A tyrosine on one strand of the target sat at the heart of this site, with side chains from two binder helices gathered around it. The target was a DUF4440 domain-containing protein from Actinomycetes, and its partner was a 91-residue minibinder. Every structure and every effect on binding here was computed, and none was tested at the bench.

The target sequence: MADEAGAHPESQGRDHESDHARLTAAAADWAAAIVSDDSERIARFMADDWVMVSATGVSSREQFLSYVRSGDLTHSAMDLVGPPRIRVYGDTAVFTGRVTNTAHYRGSRFDADEWTTDVFMRRDGRWLCVLSHITAAAPD

The starting binder: HKLSPEERQRQLERDLRRFKRHLKKLIKRLRKKNKELADKLEKALEDFEAKGIVTEEAADAFLRELIKIFKDAGYSYHEILHKDNQLAKPD

A model of the two together, with the target as the first chain:
């Protein structure tokens, strides 16, 4: 009986490897969208209820996208430093990576080096980010 | 609906009064934690008010100056976006 249901171990292993590849691709594609400054393209990676958590608290999806739409916020670079940590728990995944980026906000340049955790949920066959949490990386 | 030049000017003046009111409250709070930052923000506000000119260009220049003051104090753009949103909030 366990052998007849043995698809669970093999299915879980194959799904995990496939999900790692999909999450790695989603994170890379989302970073590319951010650097494109295309608010509609960026939004496709973000759940309706996405939030950003930083030292100042919680900010909303619409707040972020509105700054991109207006042209007040742009990004010219966003790069993953080293391999990410990915853990998949069914339809939820946690993607943690060190990310550098270059942004411009209303005439000021910002260079950031941050540990970023993105929580993704699988919805309609796609991984969508529901929460991003950032903290400044300590100097090496 | 497109606003007339006069309607745009009145809206700018209302938005700026609200923004300055929020900024004064923020400066008061910041003085307890970072007097140097509070002093720089207060100086910028005083200089802007002393000019007495309220145009879109002058308001934009003022906002850009405030952002640079926060940046030079070590704030990330995420933190500055958050403060900018709080300053622009409706009453």
């Amino acid at each position: 009986m366990a052998d007849e249901a043995g698809a669970h171990p093999e299915s879980q292993g194959r799904d995990h490897e496939s999900d790692h590849a999909r999450l790695t691709a989603a994170a890379a594609d989302w970073a590319a969208a951010i650097v494109s400054d295309d608010s509609e393209r960026i939004a496709r990676f973000m759940a309706d209820d996405w939030v950003m958590v930083s030292a100042t608290g919680v900010s909303s999806r619409e707040q972020f996208l509105s700054y991109v739409r207006s042209g007040d916020l742009t990004h010219s670079a966003m790069d993953l430093v080293g391999p990410p940590r990915i853990r998949v728990y069914g339809d939820t995944a946690v993607f943690t990576g060190r990310v550098t980026n270059t942004a411009h906000y209303r005439g000021s340049r910002f260079d950031a080096d941050e540990w970023t955790t993105d929580v993704f949920m699988r919805r309609d066959g796609r991984w969508l980010c529901v929460l991003s949490h950032i903290t400044a990386a300590a100097p090496d | 609906h497109k606003l007339s030049p006069e309607e745009r000017q009145r809206q700018l003046e209302r938005d700026l009064r609200r923004f300055k009111r929020h900024l004064k409250k923020l400066i008061k709070r910041l003085r307890k934690k970072n007097k140097e930052l509070a002093d720089k923000l207060e100086k910028a506000l005083e200089d802007f008010e002393a000019k007495g000119i309220v145009t879109e260009e002058a308001a934009d220049a003022f906002l850009r100056e405030l952002i640079k003051i926060f940046k030079d104090a070590g704030y990330s753009y995420h933190e500055i976006l958050h403060k900018d949103n709080q300053l622009a909030k409706p009453d």

That tyrosine was target Y105. The binder's third helix lay against it and the neighboring R106 and F110, while the fourth helix also reached target T56, Y67 and I134. Each round mutated the best design so far, which I'll call the parent.

We began with L81F, in the fourth helix, where the leucine rested against target Y67 and Y105 and its backbone hydrogen-bonded to Y67. The mutant was predicted to bind far less avidly than the parent. It found no reliable position on the target, perhaps because a rigid ring fitted poorly beside those tyrosines. Leucine stayed.

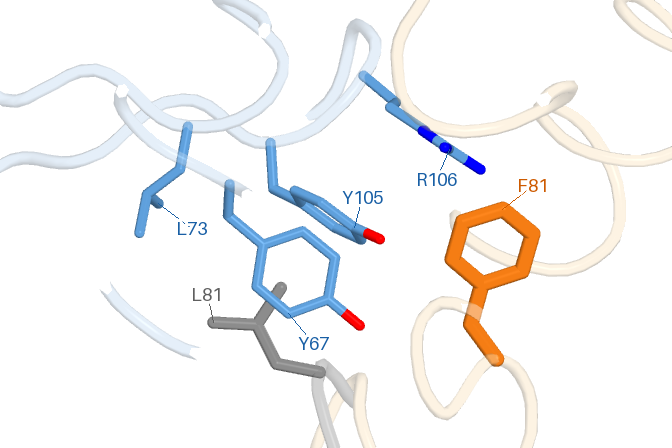
L81F laid onto the parent's pose, with the old side chain gray, the new one orange, and target Y67, L73, Y105 and R106 blue. These views use one predicted model apiece and draw its polar contacts as dashes; the description keeps to bonds found in a majority of the models.

Round two, D84Q/N85T, moved along the same helix. The aspartate had hydrogen-bonded to target Y105, and the asparagine had leaned on target Q63. The pair was expected to leave the complex about as strong as before, and the parent stood. Glutamine kept the hydrogen bond and threonine kept the contact, so other polar side chains could apparently do these jobs.

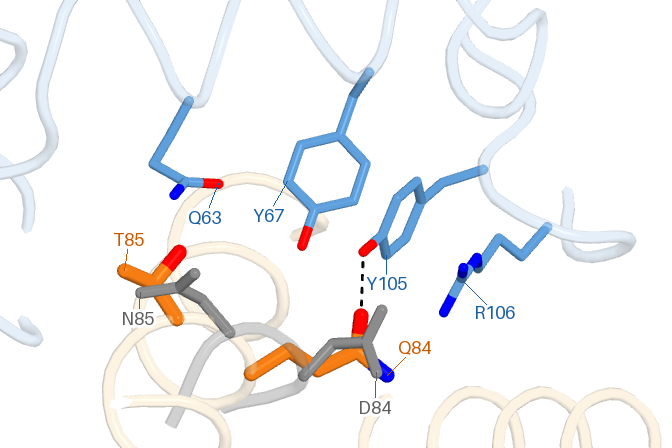
D84Q/N85T beside target Q63, Y67, Y105 and R106.

Round three changed only the asparagine next to target Q63. With N85D in place, the binder roughly matched the parent in predicted binding, and the mutation was not kept. The aspartate merely brushed target Q63 and Y67, suggesting that close contact here counted for little.

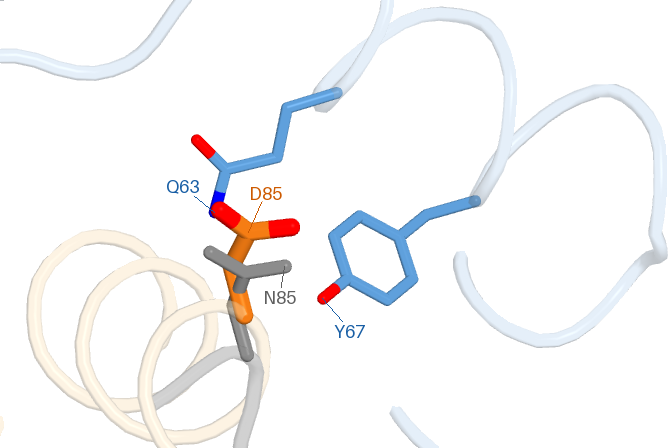
N85D with target Q63 and Y67.

Round four was L63R, at a third-helix leucine that only grazed target R106. This binder was modelled as binding more tightly, and it became the parent. The new arginine sat close to R106, positive charge beside positive charge, which would ordinarily be unfavorable. Binder D60 meanwhile gained a salt bridge to R106, but the contacts alone did not establish the reason for the gain.

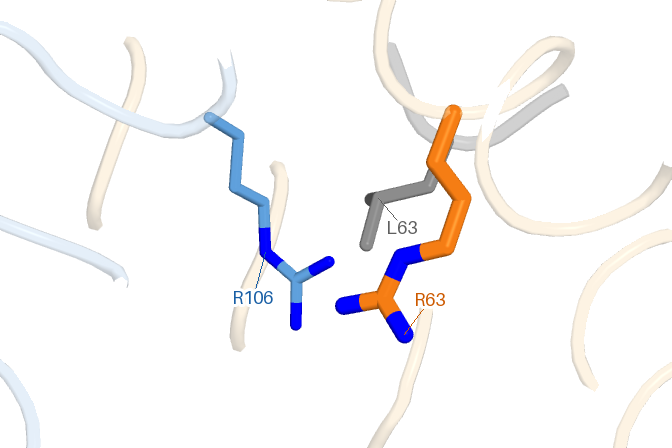
L63R and target R106.

Next came K51S/I67V. The lysine, in the second helix, had no lasting contact with the target, and the isoleucine, in the third, lay against target Y105 and R106. Against the parent, the pair won on predicted binding, and both mutations were carried forward. Serine made no lasting contact either, while valine kept the old partners and added target F110. The smaller branched side chain may have settled more snugly among the rings, though neither mutation was tried alone.

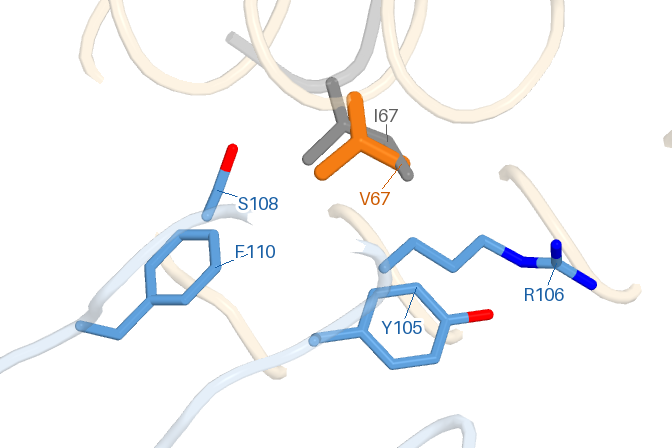
I67V among target Y105, R106, S108 and F110.

Round six, R63Q/V67M, replaced the arginine lying against target R106 and the valine touching target Y105, R106 and F110. The mutant was predicted to bind far less avidly and was set aside. Glutamine hydrogen-bonded to R106, and methionine traded F110 for target S108. A longer side chain may have spoiled the aromatic packing, but either mutation could have been responsible. Exchanging a like-charge pairing for a hydrogen bond was no guarantee of a better design.

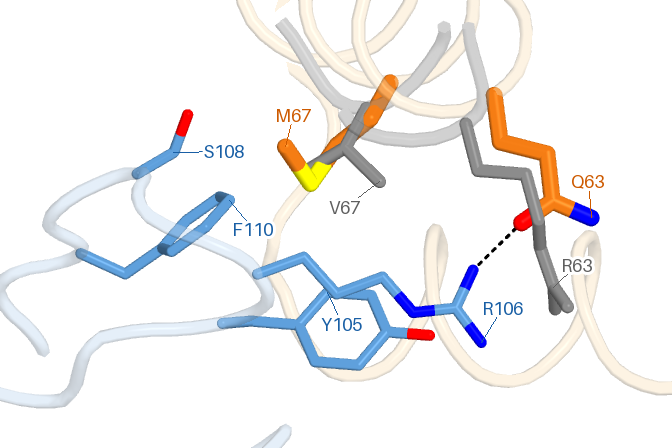
R63Q/V67M with target Y105, R106, S108 and F110.

Round seven, H78W/H82I, changed both histidines of the fourth helix. Binder H78 had touched target S54 and I134 and hydrogen-bonded to E114, while binder H82 had rested on target T56. The pair was expected to weaken the complex greatly, so the parent remained. The binder shifted: tryptophan met target W50, M52, S59 and F64, isoleucine met target T56 and S59, and binder R63 lost its packing against target R106. The new hydrophobic contacts seemingly came at the expense of the original fit, though the two mutations' effects could not be separated.

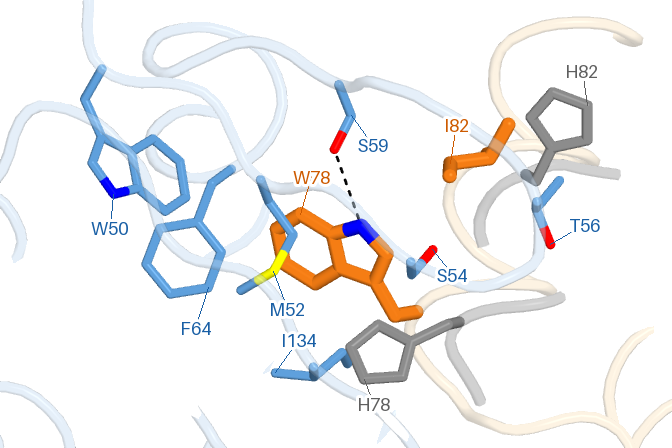
H78W/H82I with target W50, M52, S54, T56, S59, F64 and I134.

Round eight returned to the leucine against target Y67 and Y105. With L81M in place, the binder fell far short of the parent in predicted binding, and no dependable pose emerged. Methionine is hydrophobic and similar in size, but unbranched and more flexible, so leucine's shape probably mattered.

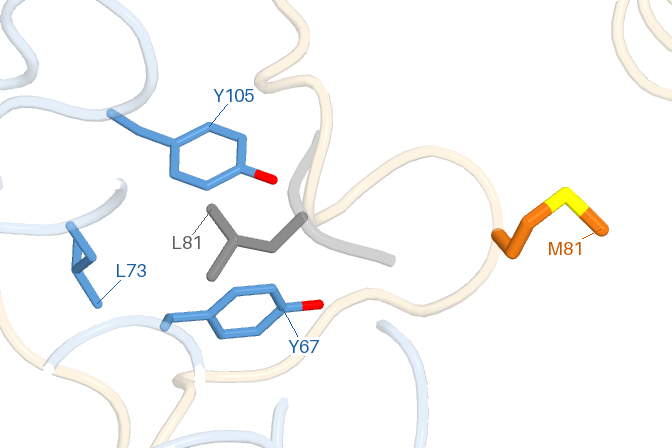
L81M laid onto the parent's pose, near target Y67, L73 and Y105.

Round nine was V67W, at the valine nestled against target Y105, R106 and F110. The computed binding was far looser, and valine stayed. The binder adopted a different pose, with the tryptophan against the target's L80, V81, G82 and P83. The original niche was presumably too small for an indole ring.

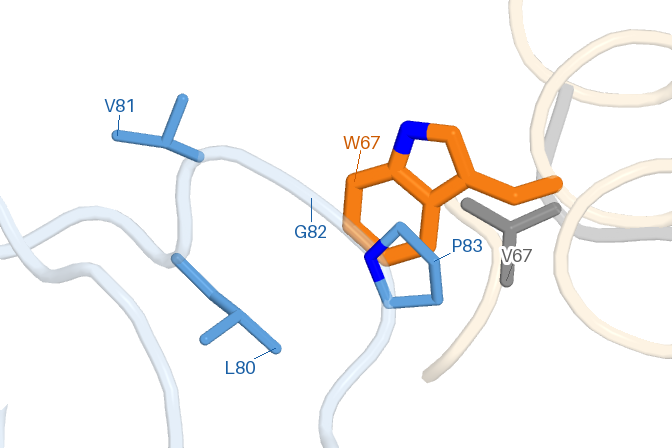
V67W with target L80, V81, G82 and P83, the parent laid onto the mutant's pose.

In round ten, H82T replaced the histidine resting on target T56. Against the parent, it lost heavily on predicted binding and could not be placed on the target with confidence. Threonine is shorter and less comfortable in a helix. Like the isoleucine tried earlier, it branches close to the backbone, which may have suited this position poorly.

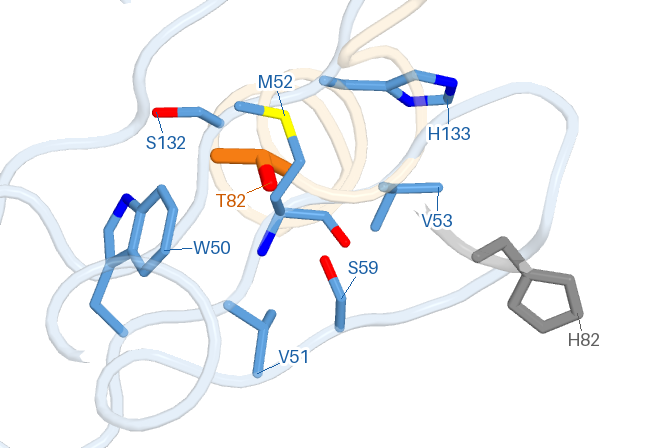
H82T laid onto the parent's pose, with target W50, M52, S59 and H133 among the residues drawn.

Round eleven, D60Q, took the charge off the binder aspartate that formed a salt bridge with target R106. The mutant was predicted to bind about as well as the parent, which was retained. Glutamine made no persistent contact with the target. The salt bridge thus looked dispensable, and an unlikely explanation for the earlier gain from L63R.

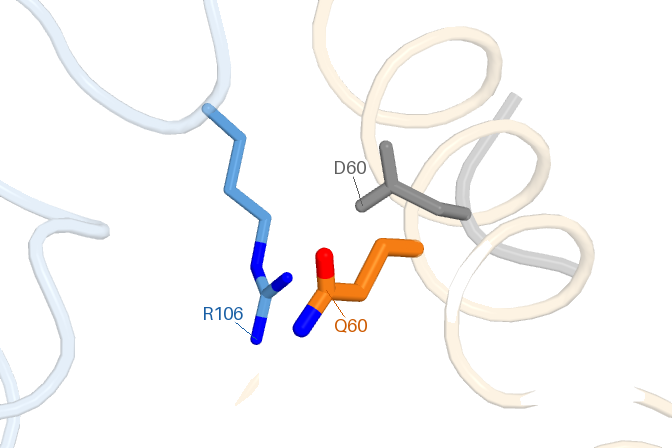
D60Q and target R106.

Round twelve combined L81M/N85T, at the leucine against target Y67 and Y105 and the asparagine that now only skimmed target Q63 and Y67. The combination was expected to weaken the complex severely, and it gave no trustworthy pose. L81M was the likely cause, since it had done the same alone, whereas N85T had been tolerated alongside D84Q.

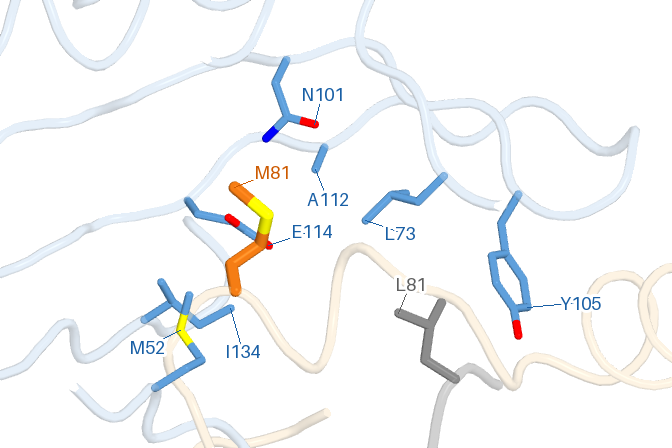
L81M laid onto the parent's pose, with target M52, L73, Y105 and I134 among the residues drawn.

Round thirteen concerned a third-helix lysine that lay along target F110 and hydrogen-bonded to the backbone of target R109. With K71Y in place, the binder was predicted to underperform the parent, so lysine stayed. Tyrosine still touched F110 but lost the hydrogen bond. Binder V67 also came away from F110, and binder I80 from target Y105. Lysine probably suited this spot by offering both a flexible hydrocarbon stem for the ring and an amino tip for the backbone.

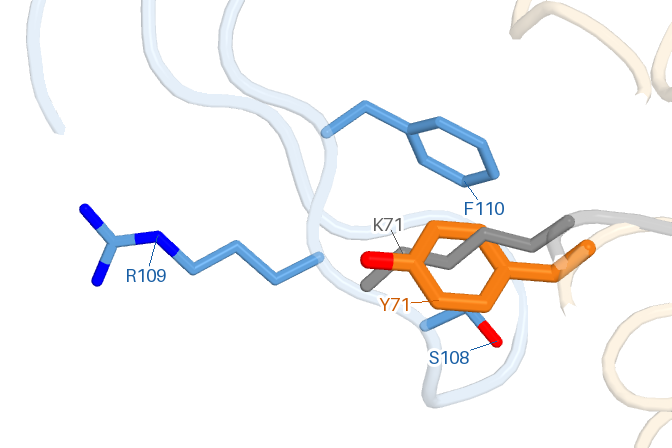
K71Y beside target S108, R109 and F110.

Round fourteen was E79Y, at a fourth-helix glutamate in contact with target T56. This binder was modelled as binding far more loosely and was dropped. No convincing pose remained, and the glutamate's modest contact did not explain so large a loss.

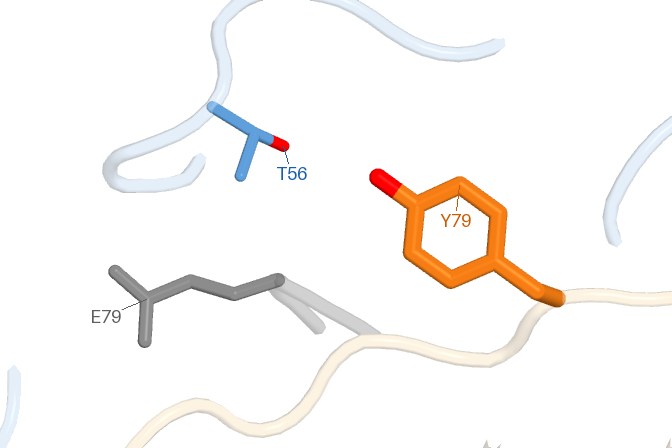
E79Y laid onto the parent's pose, near target T56.

In round fifteen, L81G removed the side chain that met target Y67 and Y105. Against the parent, it lost by a wide margin on predicted binding, again without a reliable pose. Glycine offers the rings nothing to lean on and tends to loosen helices. Together with the phenylalanine and methionine results, this suggested a need for leucine's particular size and branching.

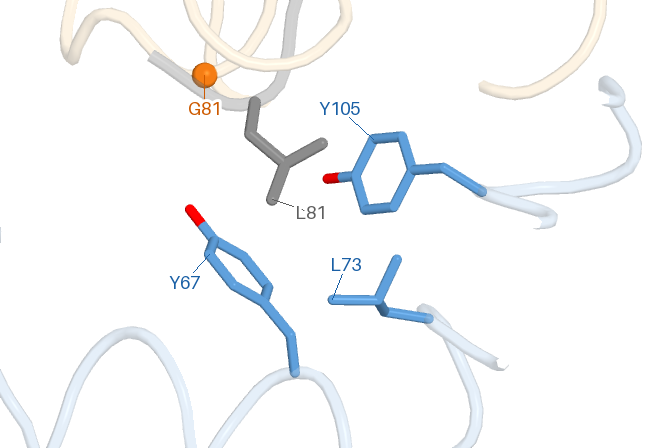
L81G laid onto the parent's pose, near target Y67, L73 and Y105.

Round sixteen, H78K, replaced the histidine that touched target S54 and I134 and hydrogen-bonded to target E114. The mutant was predicted to bind more avidly, and it became the parent. Lysine formed a salt bridge with E114 and lay against target M52 and I134, so a full positive charge on a long stem plausibly suited an acid with hydrophobic neighbors. Elsewhere, binder Y75, Y77 and E79 gained packing with target T56, H75 and A55, respectively, while binder R63 no longer pressed against target R106.

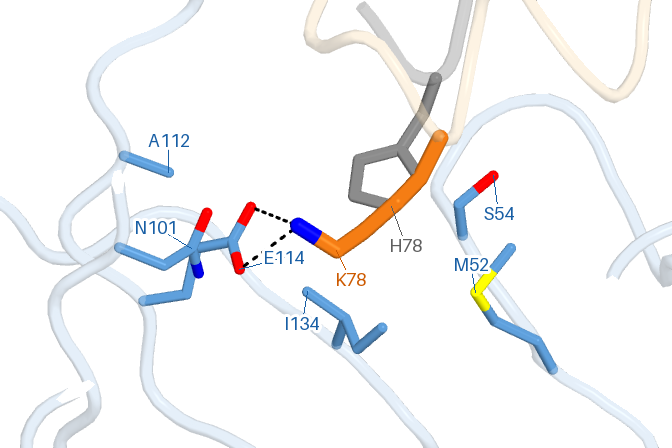
H78K with target M52, S54, N101, A112, E114 and I134.

Round seventeen was K83I, at a fourth-helix lysine resting on target T56. It was expected to strengthen the complex, and it was kept. Isoleucine touched the same threonine, and binder K78 gained a hydrogen bond to target N101. A nonpolar side chain may have suited the threonine's methyl group better, though the local contacts showed little difference.

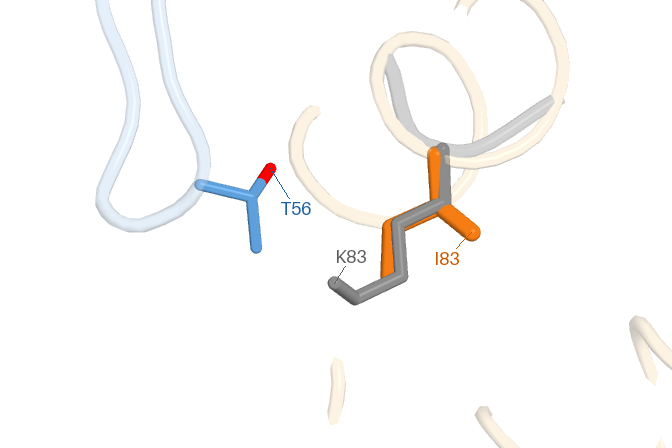
K83I beside target T56.

That made K51S/L63R/I67V/H78K/K83I the best design overall, with a confidently modelled interface and predicted binding far better than that of the starting binder.

Its sequence: HKLSPEERQRQLERDLRRFKRHLKKLIKRLRKKNKELADKLEKALEDFEASGIVTEEAADAFRRELVKIFKDAGYSYKEILHIDNQLAKPD

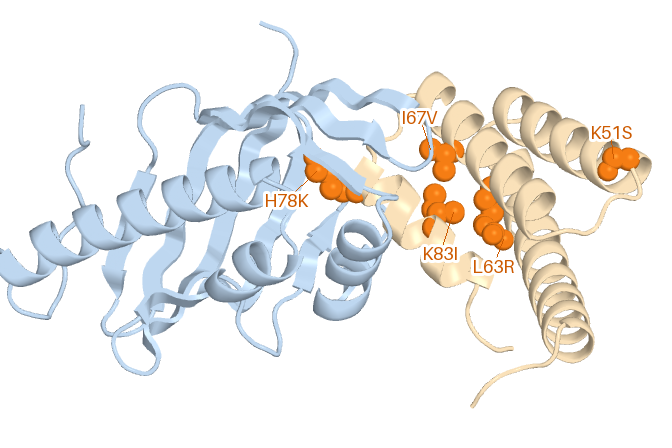
The whole final complex, with the target pale blue, the binder pale orange, and side chains that differ from the start as orange spheres.

So what did this target want from a binder? The predictions favored closely fitted hydrophobic side chains against its aromatic rings: binder L81 against target Y67 and Y105, and a compact residue such as valine at binder position 67 against target Y105 and F110. Binder Y77 and I80 covered the same patch, with Y77 also hydrogen-bonding to target H75, although neither was varied.

Around that core, they favored lysine at binder position 71 for the backbone of target R109, and lysine at 78 for target E114. Along the target's T56 loop, they favored binder E79, H82 and I83. Arginine was preferred to leucine at binder position 63 for unclear reasons, while positions 60, 84 and 85 tolerated the polar replacements tried.

They disfavored every replacement tried for binder L81, even methionine, as well as tryptophan at 67, tyrosine at 71 or 79, threonine at 82, and the pairs R63Q/V67M and H78W/H82I. The site was rich in aromatic rings, yet every variant that introduced a phenylalanine, tyrosine or tryptophan was predicted to bind worse.